# A minibinder against a Spirosoma receiver domain

Our target is a response regulator receiver domain-containing protein from Spirosoma, and the sequence here may be just one domain of it.

Target sequence: MQQEYPFVVLVIDDEPPISEILARVAKTAFPEATFVNARSAQETMDYINNEAELLPKLILLDVDLHQYPNGLDLLPKLHECLKGKVPIIMLTVSNDTENVRRATAEGAVAFTRKPSDLDGWKAYVTMLRQYWYETARVPLREDVDW

We start from this 69-residue minibinder: MTLKERIEIQVKILGKLGLSMSVFFRVPKKPGESKEELEKRKKELQEYAEKLKKKYNSDPETYFEFIDN

Modelled complex:
């Protein structure tokens, strides 16, 4: 009998309210997920390099970590370290077009503003379940049209 | 599941949930594909995405990055 591993979502954000909101919302909107918080680039690398920890299936990376390296500086390091196999979504409080360009060039799969209220976070976490858990895990067939 | 189908599902989900965000699709280059051929495929993918946004009342920014295999 083969045991199914949890769907680990690694949240890289140095602000405790964000991690708390996500964990609360996920109990109903994405119960299959385990949300793990890392509050710095160092905590992130410690988690990923720890052989005893389950590797994340999805990463939410805050642009605004308030430290060096910031989230955009960390993005290419994570992408390379994880061999491009773990989707990374950037979160930010701002709308900076240059940050969007860097995110796509450096390996992110999405870039979004943080929702401003609980309903927005619930919709966001519901999207994570519906797309990244249910849809993106279905293997792609060869696309004869494109 | 094809890439076309995956794009449609993502655009539909975002519209249903009222979310607006940037989403980045990585598309493998075809062997020997010229820059002009890549730009044509990029334009076709963007046009497809725009049709889906209208179909599902959805407004994500969709980006297509062509990658080497």
């Amino acid at each position: 009998m083969q045991q199914e591993y949890p769907f680990v979502v690694l949240v890289i954000d140095d602000e405790p309210p964000i991690s708390e909101i996500l964990a609360r919302v996920a109990k109903t909107a994405f119960p299959e997920a385990t949300f793990v918080n890392a509050r710095s680039a160092q905590e992130t690398m410690d988690y990923i390099n720890n052989e005893a920890e389950l590797l994340p299936k999805l990463i939410l990376l805050d642009v605004d970590l308030h430290q060096y390296p910031n989230g955009l500086d960390l993005l290419p390091k994570l992408h390379e370290c994880l061999k491009g196999k773990v989707p990374i979504i950037m979160l930010t409080v701002s709308n900076d077009t240059e940050n969007v360009r860097r995110a796509t060039a450096e390996g992110a799969v999405a870039f979004t503003r943080k929702p401003s209220d609980l309903d927005g976070w619930k919709a966001y976490v519901t999207m994570l379940r519906q797309y990244w858990y249910e849809t993106a895990r279905v293997p792609l067939r060869e696309d004869v049209d494109w | 599941m094809t890439l076309k189908e995956r794009i449609e599902i993502q655009v539909k989900i975002l519209g249903k949930l009222g979310l607006s965000m940037s989403v980045f699709f990585r598309v493998p280059k075809k062997p020997g594909e010229s820059k002009e051929e890549l730009e044509k495929r990029k334009k076709e993918l963007q046009e497809y995405a725009e049709k889906l946004k209208k179909k599902y009342n959805s407004d994500p920014e969709t980006y297509f990055e062509f990658i080497d295999n």

The site has three parts. The target's helical face, from A123 to A136, meets the binder's first helix and the loop after it. An exposed strand edge around F111, flanked by V100 and T104, pairs with the binder's first strand. The target's tail, ending in W146, lies against both binder helices.

All structures and effects here are computed from a model of the complex, with nothing measured. Each step makes one replacement in the best design so far.

## The tail and the strand edge

We begin with R to K at position 41, in the binder's second helix. The arginine rests against the target's W146 and hydrogen bonds to its backbone. The predicted interface is about as stable as before. Lysine keeps the packing without the hydrogen bond, which suggests that bond contributes little. We keep arginine.

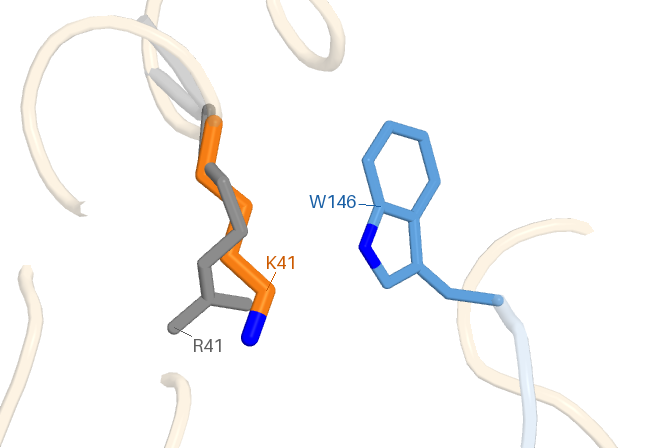
R to K at position 41 beside the target's W146, with the old side chain gray, the new one orange and target residues blue. Dashes in these pictures mark polar contacts in a single prediction; some don't hold up in repeat predictions, and the text doesn't count them.

Next is R to V at position 26, on the first strand. This arginine hydrogen bonds to the backbone of the target's T104 and A108 and lies against G107. Compared with the best design so far, the variant shows a large loss of predicted affinity. The model finds no convincing placement for it, so we cannot read new contacts. Valine is short and its side chain donates no hydrogen bonds, so an anchor has probably gone.

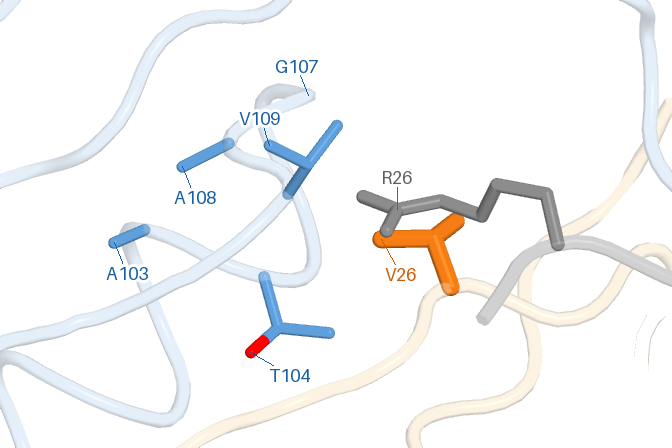
R to V at position 26, with the target's T104, G107 and A108.

Back in the second helix, we try E to M at position 44, where glutamate only grazes the target's W146. With methionine in place, the binder is predicted to bind as before. The contact remains marginal, apparently too marginal for a greasier side chain to matter. Glutamate stays.

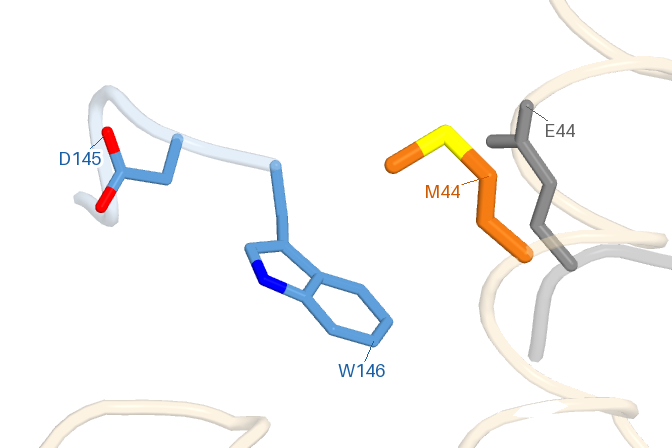
E to M at position 44, with the target's D145 and W146.

Now take L to V at position 3, in the first helix, where leucine brushes the target's L140 and D143. Predicted affinity holds. Valine settles against L140, while the binder's Y48 loses contact with W146. These changes may cancel, or both may be minor, and we keep leucine.

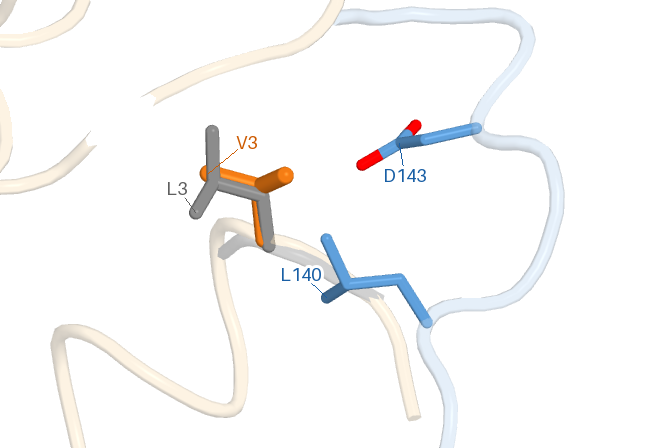
L to V at position 3, with the target's L140 and D143.

## The helical face

At the far end of that helix comes L to I at position 17. Leucine sits against the target's T126 and M127. With isoleucine present, the binder's hold is expected to loosen sharply. The new side chain touches A123 and M127, leaving T126, and the binder's L19 loses A123. Both residues are equally large, so shape is the likely issue: isoleucine branches next to the backbone and appears to disturb its neighbor's fit.

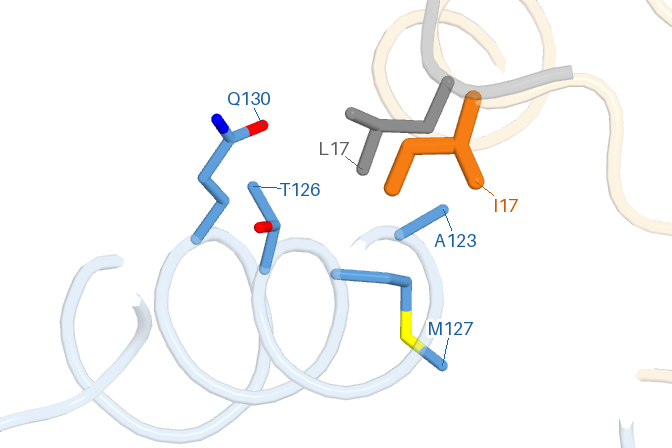
L to I at position 17, with the target's A123, T126 and M127.

One turn back, we try L to M at position 14, where leucine scarcely reaches the target's M127. The interface is predicted to be less stable. Methionine does pack against M127, so the contacts don't explain the loss. Leucine remains.

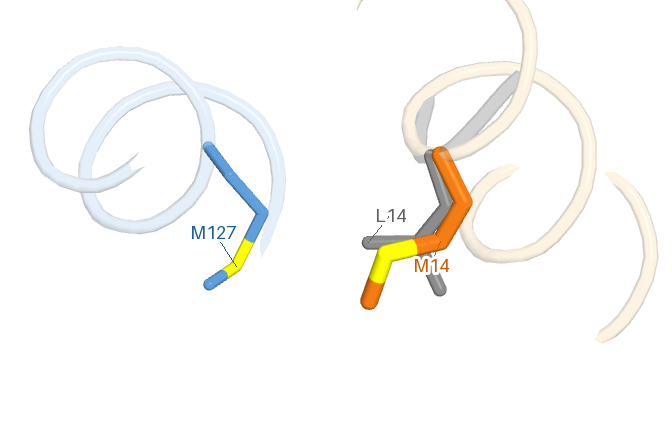
L to M at position 14, with the target's M127.

Then comes L to Q at position 17, again replacing the leucine that covers the target's T126 and M127. Against the best design so far, this binder loses predicted affinity. Glutamine keeps T126 but gives up M127, and its polar amide is probably a poor partner for that greasy side chain. Together with isoleucine, it suggests that this spot needs both leucine's shape and its nonpolar character.

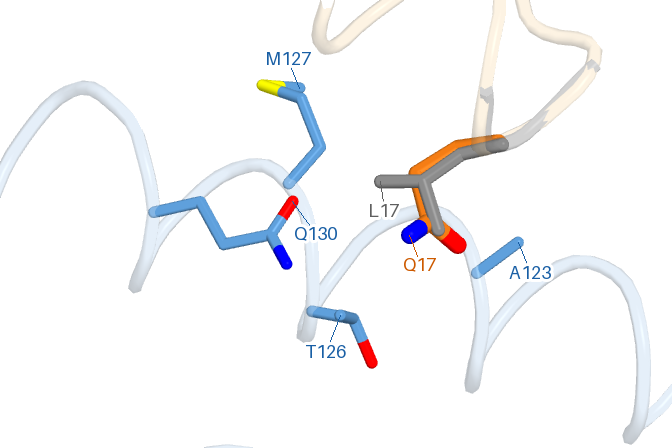
L to Q at position 17, with the target's T126, M127 and Q130.

## Around the rim of the site

We return to the strand for R to E at position 26, replacing the arginine that bonds to the target's T104 and A108 backbone. Once glutamate is there, the binder is predicted to bind more loosely. E26 finds no lasting contact. The binder's E65 picks up T104, but Y63 leaves V100, Y48 leaves W146, and Q10 loses its hydrogen bond to Y131. Like valine, glutamate cannot donate to backbone carbonyls, which plausibly explains both losses. Arginine stays.

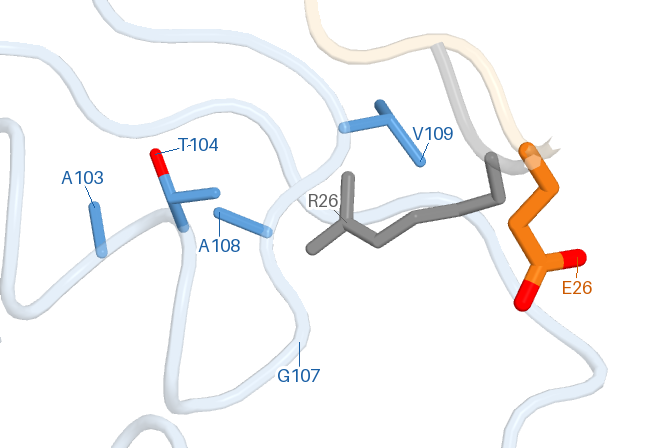
R to E at position 26, with the target's T104, G107 and A108.

Now consider L to Y at position 3, where leucine lightly touches the target's L140 and D143. Predicted affinity is about unchanged. Tyrosine reaches L140 and W146, and a backbone hydrogen bond forms to D143. The binder's V27 also gains W146, while Y48 loses it. The tail seems to accommodate different partners without favoring one, so we keep leucine.

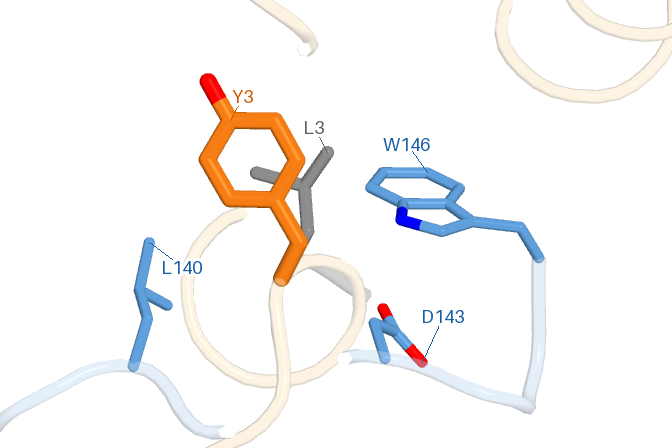
L to Y at position 3, with the target's L140, D143 and W146.

In the loop after the first helix, we make L to F at position 19. Leucine nestles against the target's A123 and M127. With phenylalanine there, the modelled hold loosens greatly. The ring meets Y124 and gives up both original partners, probably because it is too bulky for the space leucine fills. We discard it.

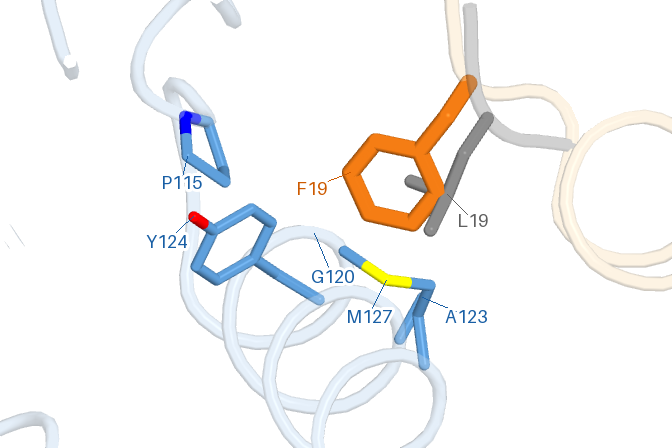
L to F at position 19, with the target's A123, Y124 and M127.

We move to E to I at position 44, where glutamate skims the target's W146. The computed interface is about as stable as before. Isoleucine makes a fuller contact with the tryptophan, yet burying more of this terminal residue appears to bring little. Glutamate stays.

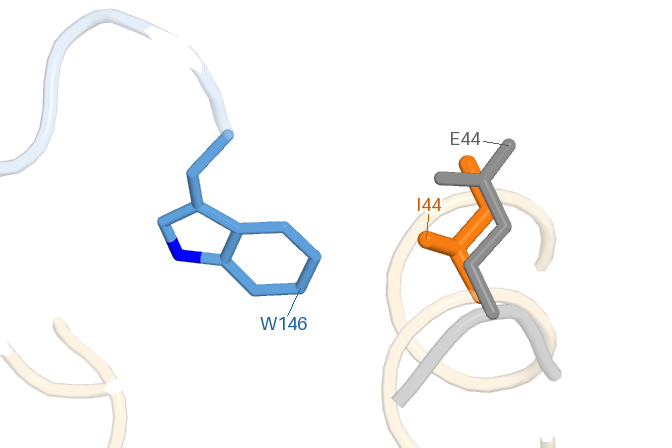
E to I at position 44, with the target's W146.

The same target tryptophan lies against the lysine replaced in our next step, K to Q at position 4. Compared with the best design so far, predicted affinity does not change. Glutamine also packs against W146, so the positive charge seems dispensable despite the acidic residues in the tail. We keep lysine.

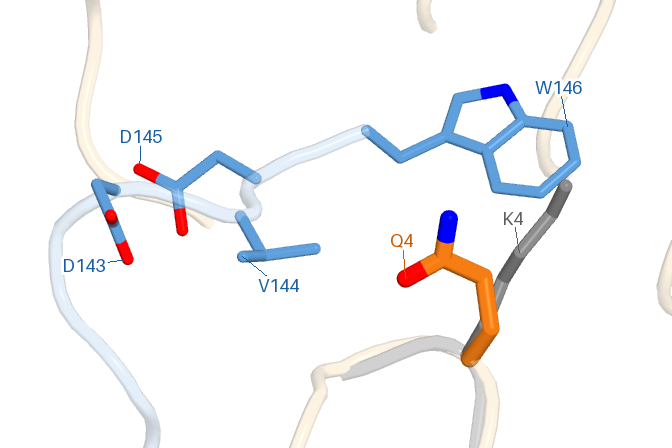
K to Q at position 4, with the target's tail from D143 to W146.

## The first helix and the binder's sheet

Midway along the first helix, we try Q to L at position 10. Glutamine both packs against the target's Y131 and hydrogen bonds to it. With leucine in place, the binder is predicted to bind more tightly, and this becomes the best design so far. The hydrogen bond is gone, but the packing remains. A nonpolar side chain probably suits the aromatic ring better, since an amide must give up bonds to water to form one here.

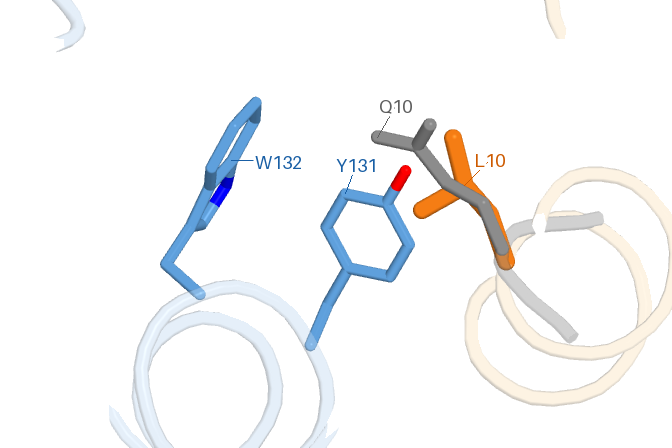
Q to L at position 10, with the target's Y131 and W132.

Carrying L10 forward, we test S to T at position 22. Serine pairs backbone to backbone with the target's F111 and also packs against it. Predicted affinity holds. Threonine preserves both interactions, as we might expect of a residue comfortable in strands. Elsewhere, the binder's T2 loses D143 and R41 loses its hydrogen bond to W146, with no evident cost. Serine stays.

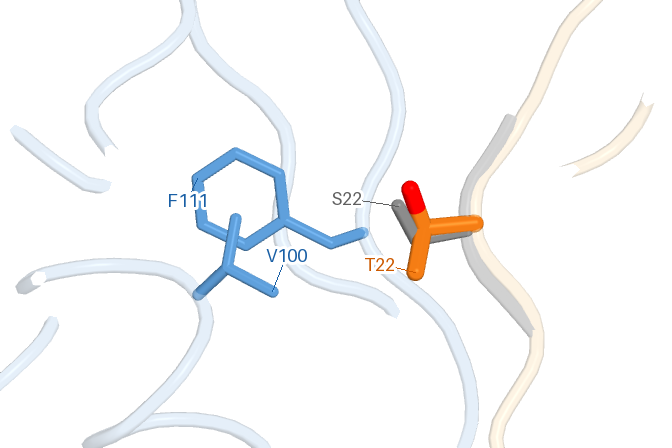
S to T at position 22, with the target's V100 and F111.

We revisit L to I at position 17, now alongside L10, with the old leucine still on the target's T126 and M127. The binder's hold is expected to loosen. Isoleucine again trades T126 for A123, and the binder's L19 shifts from A123 to Y124. The loss is smaller this time, but the repeated rearrangement supports a mismatch of shape. We keep leucine.

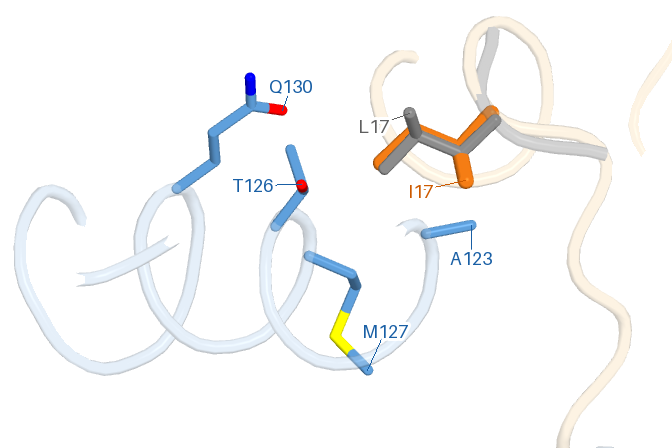
L to I at position 17 in the binder carrying L10, with the target's A123, T126 and M127.

On the second strand, we make E to Y at position 65, where glutamate only just reaches the target's T104. The predicted interface is more stable, making this the best design so far. Tyrosine packs against V100 and the binder's I67 gains T104, while T2 lets go of D143. The ring probably gives valine a nonpolar surface that glutamate could not offer, and the contact from I67 may help too.

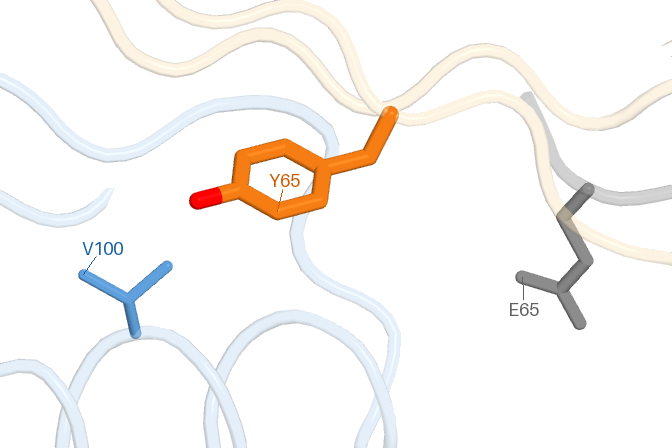
E to Y at position 65, with the target's V100 and the old binder laid onto the new pose.

With L10 and Y65 in place, we again try S to T at position 22. Serine's contact here is just its backbone pairing with the target's F111. Compared with the best design so far, the variant loses predicted affinity. Threonine keeps the pairing and adds packing on F111, but the binder's Y65 moves from V100 to T104, and I67 loses T104. The extra methyl, tolerated earlier, apparently disturbs the arrangement that came with Y65. Serine stays.

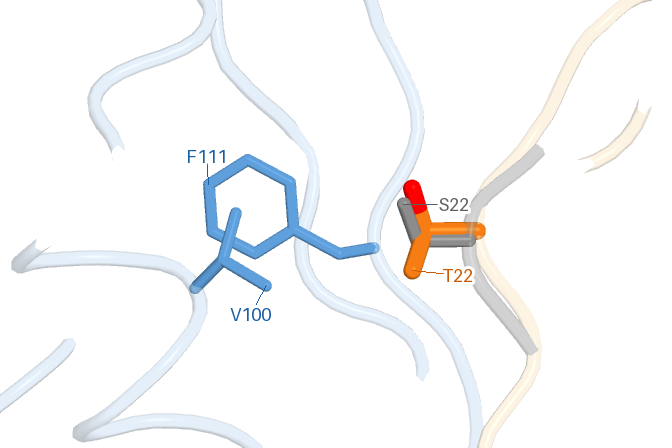
S to T at position 22 in the binder carrying L10 and Y65, with the target's V100 and F111.

Along the same strand comes F to Y at position 25, where phenylalanine has only a glancing contact with the target's Y131. With tyrosine there, the binder is predicted to bind as before. The added hydroxyl hydrogen bonds to Y131, perhaps only repaying the cost of leaving water. We keep phenylalanine.

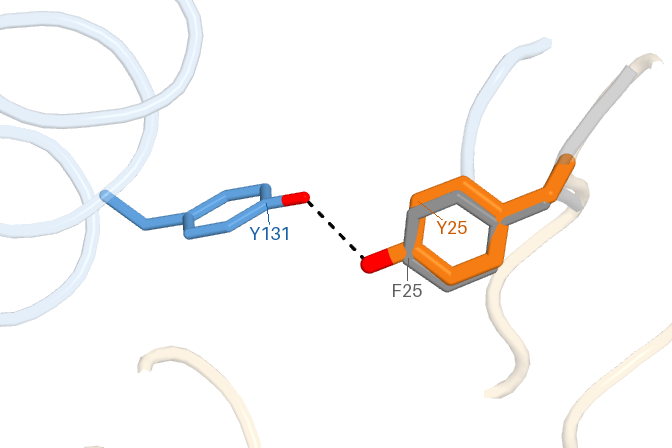
F to Y at position 25, with the target's Y131.

## The whole interface

The best design overall carries Q to L at position 10 and E to Y at position 65. Its interface is confidently modelled, and it is predicted to bind better than the starting design.

Final sequence: MTLKERIEILVKILGKLGLSMSVFFRVPKKPGESKEELEKRKKELQEYAEKLKKKYNSDPETYFYFIDN

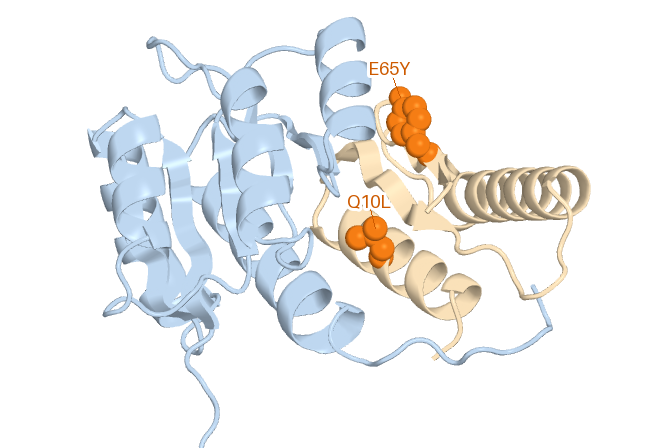
The final complex, with the target pale blue, the binder pale orange and the side chains that differ from the start as orange spheres.

So what does this target want? On its helical face, the predictions favor well-fitted nonpolar side chains: binder L10 against Y131, L17 against T126 and M127, and L19 against A123 and M127. They disfavor isoleucine or glutamine at 17, phenylalanine at 19 and methionine at 14.

At the strand edge, they favor a long hydrogen bond donor, the binder's R26, over valine or glutamate. They also favor tyrosine at 65 against the target's V100, with serine rather than threonine at 22 once that tyrosine is present. The binder's F24 makes broad contact here, and M1 and R6 bond to the target's backbone where the tail begins, though none of these was varied.

Toward the tail's tip, binder positions 3, 4, 41 and 44 tolerate the replacements tried without gain. The predictions favor preserving the R26 anchor and fitting nonpolar surfaces around the target's M127, Y131 and V100 over adding contacts to W146.